# Mutating an antibody Fv against a NifU N-terminal domain

The surface covered by the binder centred on an acidic helix and its flanking loops, with a neighbouring patch bearing histidine and arginine side chains. It belonged to a NIF system FeS cluster assembly NifU N-terminal domain-containing protein from Holophagaceae.

Target sequence: MLPSSIGFRLVPGNFSPMKGADLHGRAQEGGCGHALDLWLKVEDGRVAAGSYTTDGCESFVICGSLVAHLVRGRTLQEAAAMDVEDVLEALGDGDDASYHSAELAVDALRDALANPWPAPGPRP

Starting Fv: VH: EVQLQQSGAELVRPGASVKLSCTASGFTITNKIMHWVKQRPEQGLEWIGRIYPSRGTTRYAPKFQDKATITADTSSNTAYLQLSSLTSEDTAVYYCTRTFFDTLVAFAYWGQGTTLTVSS VL: DIQMTQTTSSLSASLGDRVTISCRASQDIADRLNWYQQKPDGTVKLLIYYADNLLSGVPSRFSGSGSGTDYSLTISNLEQEDIATYFCQQYLSKLRTFGGGTKLEIK

The two are predicted to dock like this:
């Protein structure tokens, strides 16, 4: 497990599956690449907690942790509006590798917010 | 060693435009989000907006959407804040700032500030 | 918009005192709160991030506390160099907003 090696720079304790989660999302790199899973607990229309796992390198761990942190306290609509640059701002670095890791974490968030809602199709 | 050096004080007339600068040393702004903050006496601090220089993408607080234009020149490692149609309400100190991953989205590095005075 | 209110705009205290500066958010911000110090010369420094995390190099006499809508910055054993204006700032929203500031004076 990797969160303790990151120290106090990130929110501790959120690198794990979440028992009793309300939402779960997953994103994977094309082909046989790495994956990131995100779990959310929802209370009163707001994200109350988030956790993540990834089999990717440190940049995936950092971006997963950042998304779980940034989304907490937001309404589901506000969480759905989060984009890659919100994560890059928190990361402090937007090079291509960091952009990719942030993109995967945001994709996992969007997947979590879409499940169990209908996937593609007419939206309001 | 990270430093944000801002341009000097400006005295301008109402209706004019001004362009303030913020030059970084100790890091390259290309892949860093750069922010601008306004401070008027008695009104505290207001976030103006930000730029991601690598892609040229900007975001602004609604209050500043029609007042401010943020740009960057990666070759000179400099971010800019342009203010248009100046009024006395634009008299303020303007700071550039950036976040650092060790502090999440907190503004960890600040420039020294540029005083803008709009006077007829 | 999330409004941040620091009801005390000015505060006087003696050297060695314990001082508490309050900050209230218009909604629950889930600890997404930073504290900044602005010296009289205009220099701004980050003190505390994520409600209670002290930035490396900031004296241990500074501490943050609170949750939900109510947050505080405490300075124990006040020193001359602590003369400054202190601002809270929320980052739950993309539109960051600051409190109005609390100016701390000695004596």
């Amino acid at each position: 497990m990797l969160p303790s090696s990151i120290g106090f720079r990130l929110v501790p304790g959120n690198f794990s599956p979440m028992k009793g989660a309300d939402l779960h999302g997953r994103a994977q790199e094309g082909g046989c690449g790495h994956a990131l899973d995100l779990w959310l607990k929802v209370e009163d229309g707001r994200v109350a907690a988030g956790s993540y796992t990834t089999d990717g390198c440190e940049s995936f761990v950092i971006c997963g942790s950042l998304v779980a942190h940034l989304v907490r306290g937001r309404t589901l609509q506000e969480a759905a509006a989060m984009d890659v640059e919100d994560v890059l701002e928190a990361l402090g670095d937007g090079d291509d590798a960091s952009y990719h890791s942030a993109e995967l974490a945001v994709d996992a968030l969007r997947d979590a917010l879409a499940n169990p809602w209908p996937a593609p199709g007419p939206r309001p | 060693e990270v430093q944000l050096q801002q341009s000097g004080a400006e005295l301008v007339r109402p209706g004019a435009s001004v362009k303030l600068s913020c030059t970084a040393s100790g890091f390259t702004i290309t892949n860093k989000i750069m922010h601008w903050v306004k401070q008027r006496p008695e009104q505290g601090l207001e976030w103006i907006g930000r730029i991601y220089p690598s892609r040229g993408t900007t975001r602004y607080a609604p209050k500043f959407q029609d007042k401010a234009t943020i740009t960057a020149d990666t070759s000179s490692n400099t971010a800019y804040l342009q203010l248009s149609s100046l009024t006395s309400e634009d008299t303020a100190v303007y700071y550039c700032t950036r976040t650092f991953f060790d502090t999440l989205v907190a503004f960890a590095y600040w420039g020294q500030g540029t005083t803008l005075t709009v006077s007829s | 918009d999330i409004q941040m209110t620091q009801t005390t705009s000015s505060l006087s205290a003696s050297l060695g005192d314990r001082v508490t500066i309050s900050c209230r958010a218009s909604q629950d911000i889930a600890d997404r709160l930073n504290w900044y110090q602005q010296k009289p010369d205009g220099t701004v420094k980050l003190l505390i991030y994520y409600a209670d995390n002290l930035l490396s190099g900031v004296p241990s006499r500074f501490s943050g506390s609170g949750s939900g809508t109510d947050y505080s910055l405490t300075i124990s054993n006040l020193e001359q160099e602590d003369i400054a204006t202190y601002f809270c700032q929320q980052y739950l929203s993309k539109l960051r907003t600051f409190g109005g500031g609390t100016k701390l004076e000695i004596k």

All structures and outcomes were computed by prediction, and none was measured. The prefixes H: and L: mark the binder's heavy and light chains, each numbered sequentially; unprefixed residues belong to the target.

## 1. H:T99R

With H:T99R, predicted binding fell far below that of the starting design. In CDR-H3, H:Thr99 had hydrogen-bonded to the Glu89 backbone. The mutant could not be placed reliably on the target, perhaps because arginine was too long for this site.

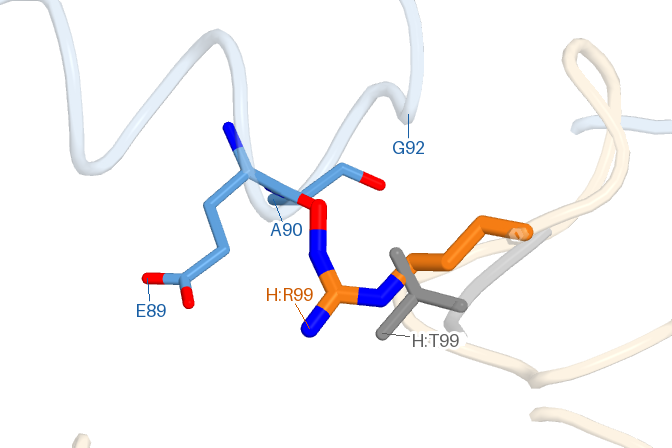
H:T99R near Glu89, Ala90 and Gly92, with the old side chain gray, the new one orange and target residues blue. These views use one predicted model apiece and draw its polar contacts as dashes; the text goes by what most predictions agree on, which may be fewer bonds.

## 2. L:R32W

Introducing L:R32W improved predicted binding, and this design became the running best. In CDR-L1, L:Arg32 had hydrogen-bonded to His69 but lay close to the similarly charged Arg72. Tryptophan rested against His69 and Leu70 and bonded to the Arg72 backbone. Exchanging repulsion for aromatic packing probably explained the gain.

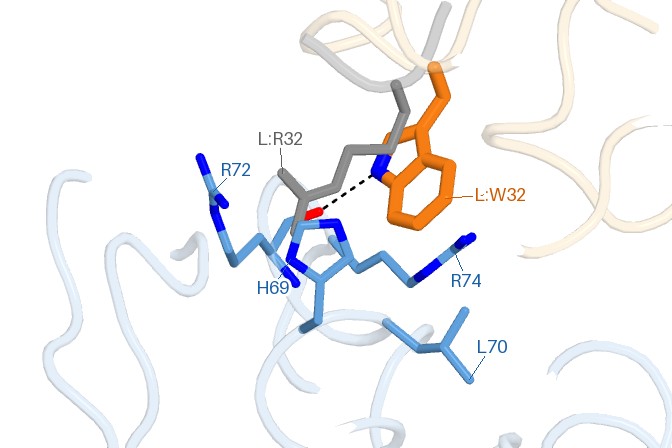
L:R32W with His69, Leu70, Arg72 and Arg74.

## 3. H:R59K

H:R59K left predicted affinity unchanged and was not kept. In CDR-H2, arginine had formed salt bridges with Asp83 and Asp86, whereas lysine reached only Asp83. H:Arg50 picked up Asp86 and Glu89, which may have compensated.

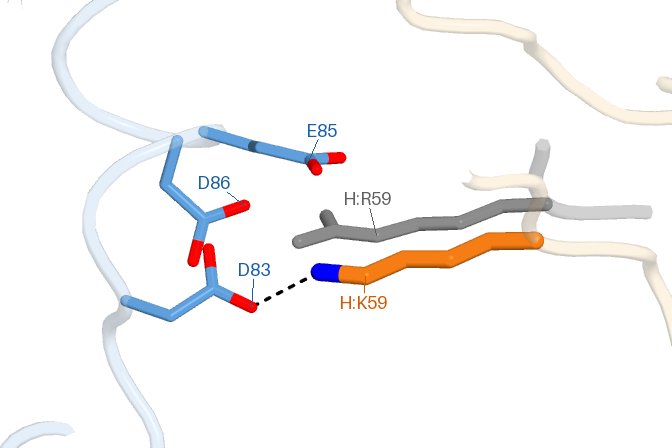
H:R59K with Asp83, Glu85 and Asp86.

## 4. H:R50G/L:L92F

Relative to the running best, H:R50G/L:L92F was predicted to be a much poorer binder. Glycine removed a CDR-H2 salt bridge to Glu85, while phenylalanine enlarged a CDR-L3 residue that had lain against Gly73 and bonded to Arg74 through its backbone. No dependable model of the complex emerged, and either mutation could have been responsible.

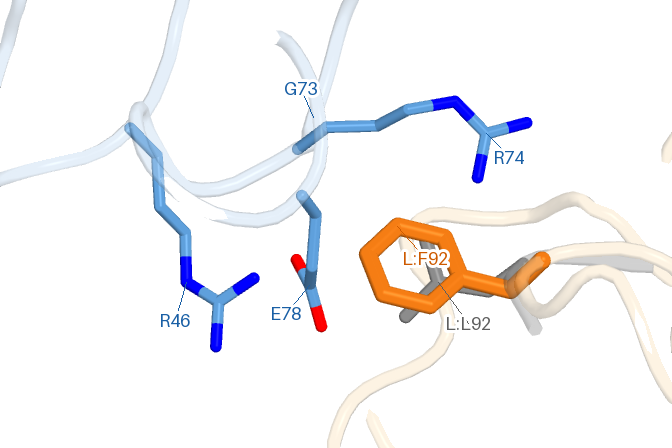
L:L92F with Arg46, Gly73, Arg74 and Glu78.

## 5. H:V105Q

The computed outcome of H:V105Q was flat, so valine stayed. This CDR-H3 residue had touched Ala90; glutamine also reached Leu70 and hydrogen-bonded to Glu89 and the Asp86 backbone. The cost of shielding a polar amide from water may have cancelled the benefit.

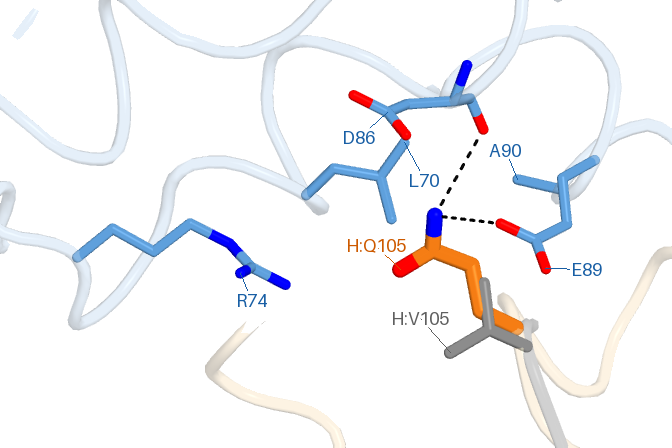
H:V105Q with Leu70, Arg74, Asp86, Glu89 and Ala90.

## 6. H:R59N/H:T99R

For H:R59N/H:T99R, expected binding dropped far below the running best. H:Asn59 lost both aspartate salt bridges, and H:Arg99 only grazed Glu89 and Gly92, without threonine's hydrogen bond. The bonds from H:Asn31 and H:Tyr52 to Gly94 also disappeared. Given its effect alone in design 1, H:T99R was the likelier cause.

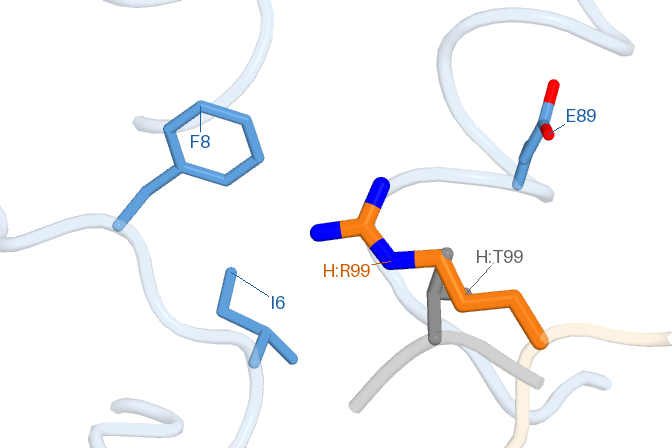
H:T99R with Ile6, Phe8 and Glu89.

## 7. H:K32D/L:L92T

Introducing H:K32D/L:L92T weakened predicted binding. In CDR-H1, aspartate gave up lysine's salt bridge with Asp93 and brought negative charge towards an acidic loop. L:Thr92 retained the backbone bond to Arg74 but not leucine's contact with Gly73. Both losses may have contributed.

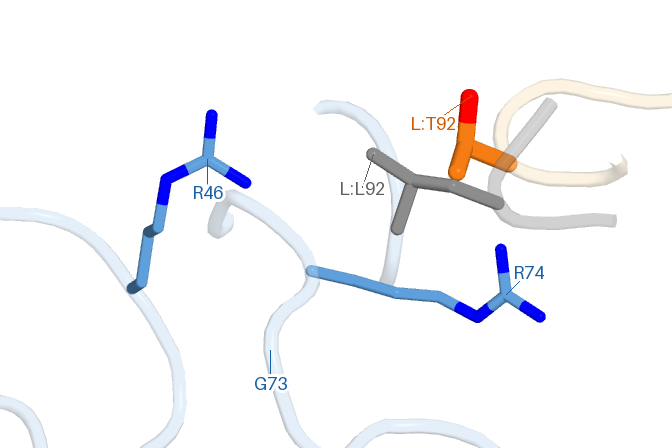
L:L92T with Arg46, Gly73 and Arg74.

## 8. L:W32Y

L:W32Y kept predicted affinity level, and tryptophan was retained. Tyrosine preserved the packing against Leu70 and hydrogen-bonded to the backbones of His69, Leu70 and Arg72. Either uncharged aromatic side chain therefore appeared to suit this patch.

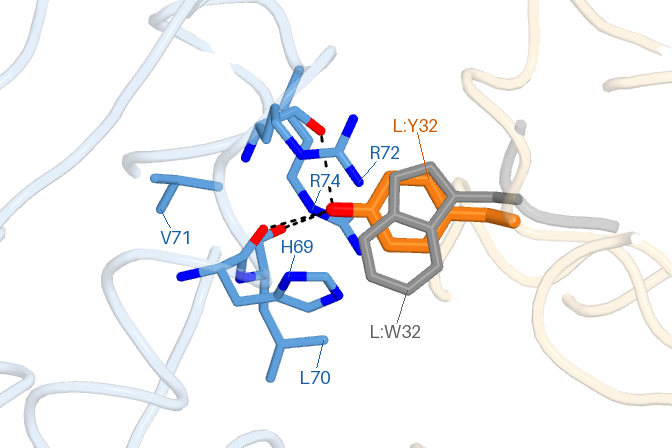
L:W32Y with His69, Leu70, Val71, Arg72 and Arg74.

## 9. H:Y52R/H:L104F

H:Y52R/H:L104F made the Fv a far poorer predicted binder. In CDR-H2, H:Tyr52 had lain against Glu85, Leu88, Gly94 and Tyr99 and bonded to the Gly94 backbone. Arginine gained a salt bridge with Glu85 but lost Gly94. In CDR-H3, H:Phe104 touched Leu66 in place of Leu10 and His69, and elsewhere H:His35 lost its bond to Glu89. The new charge pair evidently did not offset the other changes.

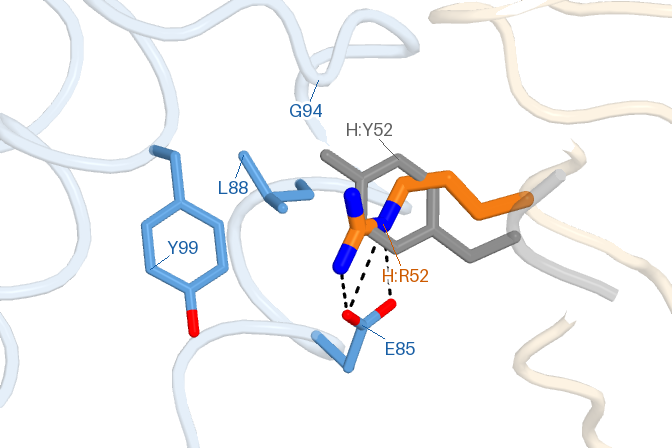
H:Y52R with Glu85, Leu88, Gly94 and Tyr99.

## 10. H:F101I

Computed against the running best, H:F101I was neutral and was set aside. The CDR-H3 phenylalanine had contacted Ile6, Ile62 and Leu91, while isoleucine met Phe8 and Leu91. This hydrophobic patch seemed to accept either nonpolar shape.

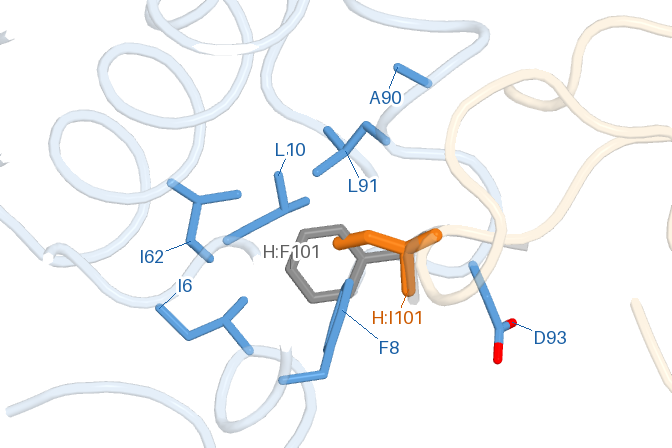
H:F101I with Ile6, Phe8, Leu10, Ile62, Ala90, Leu91 and Asp93.

## 11. H:R59F/L:Y91F

With H:R59F/L:Y91F, binding was expected to stay level, leaving the running best in place. H:Phe59 made no lasting contact, but H:Arg50 shifted from Glu85 to Asp83, Asp86 and Glu89, possibly covering for it. In CDR-L3, L:Phe91 lost tyrosine's hydrogen bond to Glu89 while keeping the backbone bond to Arg74.

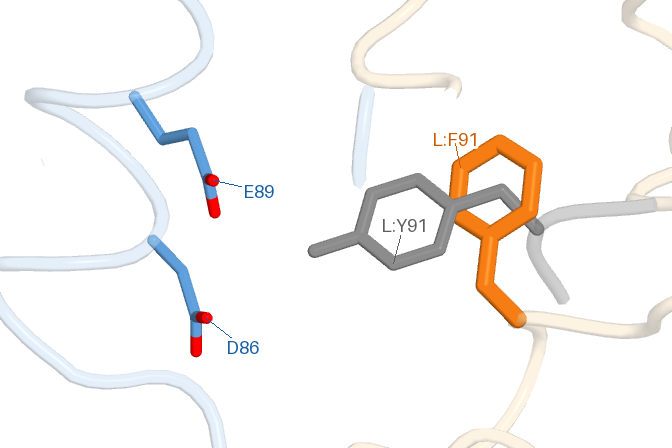
L:Y91F with Asp86 and Glu89.

## 12. H:T57H/H:D102N

Introducing H:T57H/H:D102N left predicted binding essentially unchanged, and neither mutation was kept. In CDR-H2, histidine preserved threonine's hydrogen bond to Glu85 and added packing there. In CDR-H3, asparagine lost aspartate's salt bridge with Arg9 and most of its contact with Ile6. Either both effects were small or they cancelled.

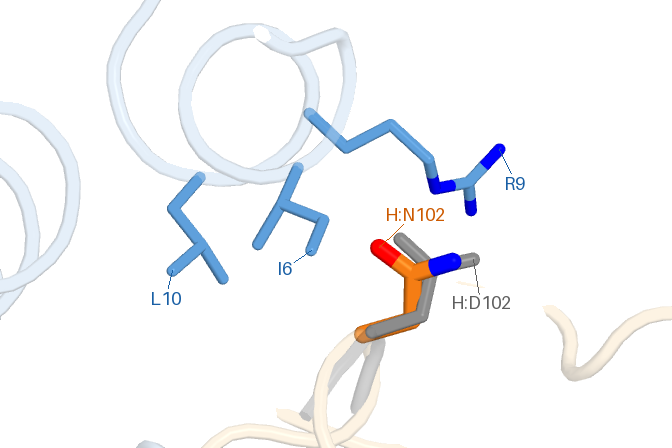
H:D102N with Ile6, Arg9 and Leu10.

## 13. H:K32S/H:Y52W

H:K32S/H:Y52W lowered predicted affinity sharply. Serine gave up the Asp93 salt bridge and scarcely reached Gly92. Tryptophan touched the same residues as tyrosine but made no hydrogen bond to Gly94, from which H:Asn31 also lost its packing. The missing charge, the larger ring or both may have unsettled this loop's contacts.

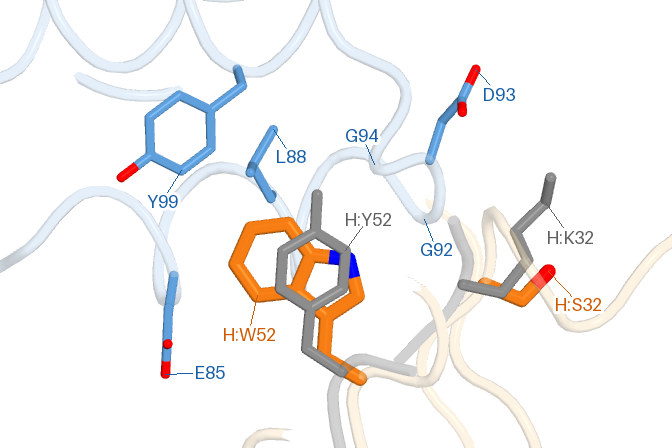
H:Y52W and H:K32S with Glu85, Leu88, Gly92, Asp93, Gly94 and Tyr99.

## 14. H:Y52S/H:R98N

Relative to the running best, H:Y52S/H:R98N was modelled as a much weaker binder. Serine merely brushed Glu85 and Gly94, and H:His35 again lost Glu89. At the base of CDR-H3, asparagine lost only arginine's marginal contact with Gly92. Removal of the ring was the more obvious explanation, although it was not isolated.

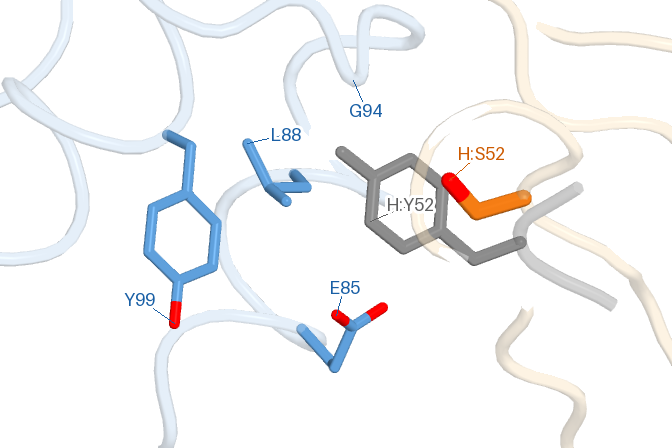
H:Y52S with Glu85, Leu88, Gly94 and Tyr99.

## 15. H:Y52D/L:S93W

The computed outcome of H:Y52D/L:S93W was negative for binding. Aspartate replaced the ring's packing with a like charge beside Glu85, and H:Ile33 and H:His35 lost Glu89. In CDR-L3, where serine had hardly reached Arg74, tryptophan lay against Arg74, Glu78 and Ala81. Any benefit from this was apparently outweighed.

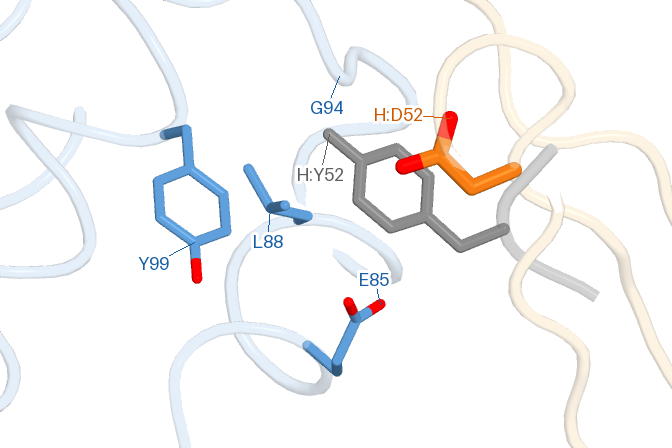
H:Y52D with Glu85, Leu88, Gly94 and Tyr99.

## 16. H:I33F/H:Y52F

With H:I33F/H:Y52F, expected binding increased, and this design became the running best. In CDR-H1, H:Phe33 covered Glu85, Leu88 and Glu89, as isoleucine had. H:Phe52 stayed against Glu85, Leu88 and Gly94, but lost the Tyr99 contact and the hydrogen bond. The contacts did not clearly explain the gain; the two rings may have fitted the helix more closely, but neither could be credited alone.

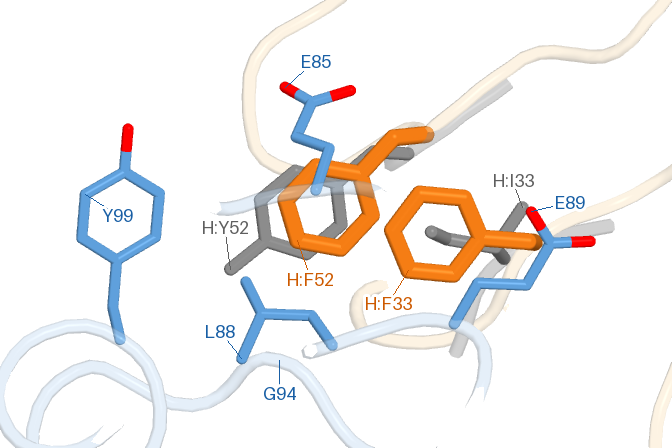
H:Y52F and H:I33F with Glu85, Leu88, Glu89, Gly94 and Tyr99.

## 17. H:N31G/L:Y50T

Introducing H:N31G/L:Y50T left predicted binding about the same, and the pair was not adopted. In CDR-H1, glycine lost asparagine's backbone bond to Gly94 and its packing against Gly94 and Asp95. In CDR-L2, threonine lost only tyrosine's slight contact with Arg72. The H:Lys32 salt bridge also disappeared, while H:Thr99 gained a bond to Glu89, perhaps in compensation.

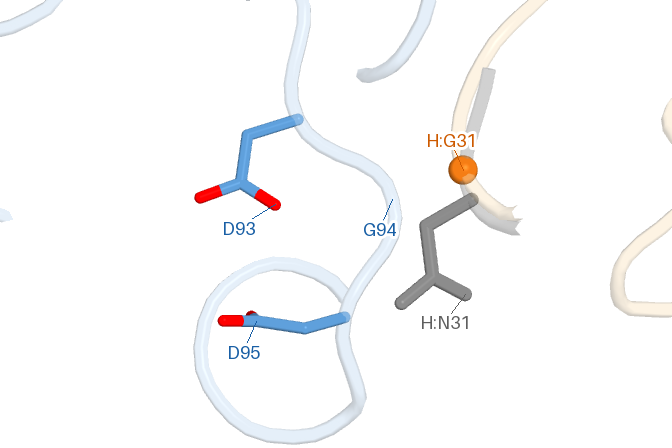
H:N31G with Asp93, Gly94 and Asp95.

## The resulting design and the target's preferences

The best design overall was design 16, which carried L:R32W/H:I33F/H:Y52F. It was predicted to bind better than the starting Fv, with a confidently modelled interface.

Final Fv: VH: EVQLQQSGAELVRPGASVKLSCTASGFTITNKFMHWVKQRPEQGLEWIGRIFPSRGTTRYAPKFQDKATITADTSSNTAYLQLSSLTSEDTAVYYCTRTFFDTLVAFAYWGQGTTLTVSS VL: DIQMTQTTSSLSASLGDRVTISCRASQDIADWLNWYQQKPDGTVKLLIYYADNLLSGVPSRFSGSGSGTDYSLTISNLEQEDIATYFCQQYLSKLRTFGGGTKLEIK

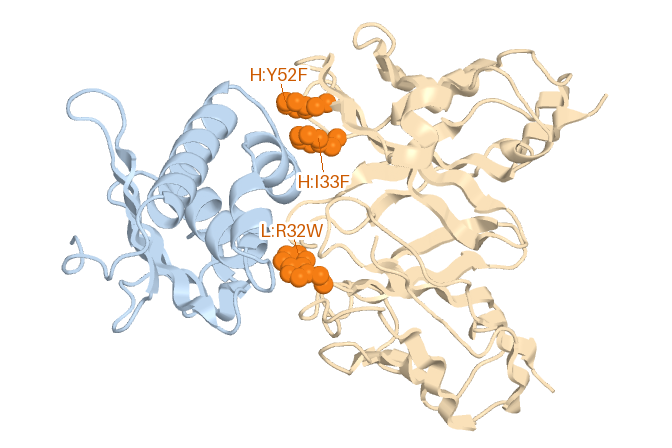
The whole final complex, with the target pale blue, the binder pale orange and side chains that differ from the start as orange spheres.

The predictions favored aromatic packing in two places: tryptophan or tyrosine at L:32 beside Leu70 and Arg72, and phenylalanines together at H:33 and H:52 over Glu85 and Leu88. Around these, H:Arg50, H:Arg59, L:Lys94, L:Arg96 and H:Lys32 paired with the target's acidic residues, and H:His35 bonded to Glu89. Of these, H:59 appeared replaceable when H:Arg50 could take over its partners. H:101 accepted either nonpolar residue tried, and H:105 tolerated glutamine.

The predictions argued against arginine at L:32, next to Arg72, and against arginine in place of the small threonine at H:99. Designs also fared worse when H:52 became charged, small or as large as tryptophan, or when H:Arg50, H:Lys32 or L:Leu92 was replaced, although each of these changes came with a second mutation. Overall, the models favored well-fitted aromatic rings, with positive charge facing the acidic helix and loop and kept away from Arg72.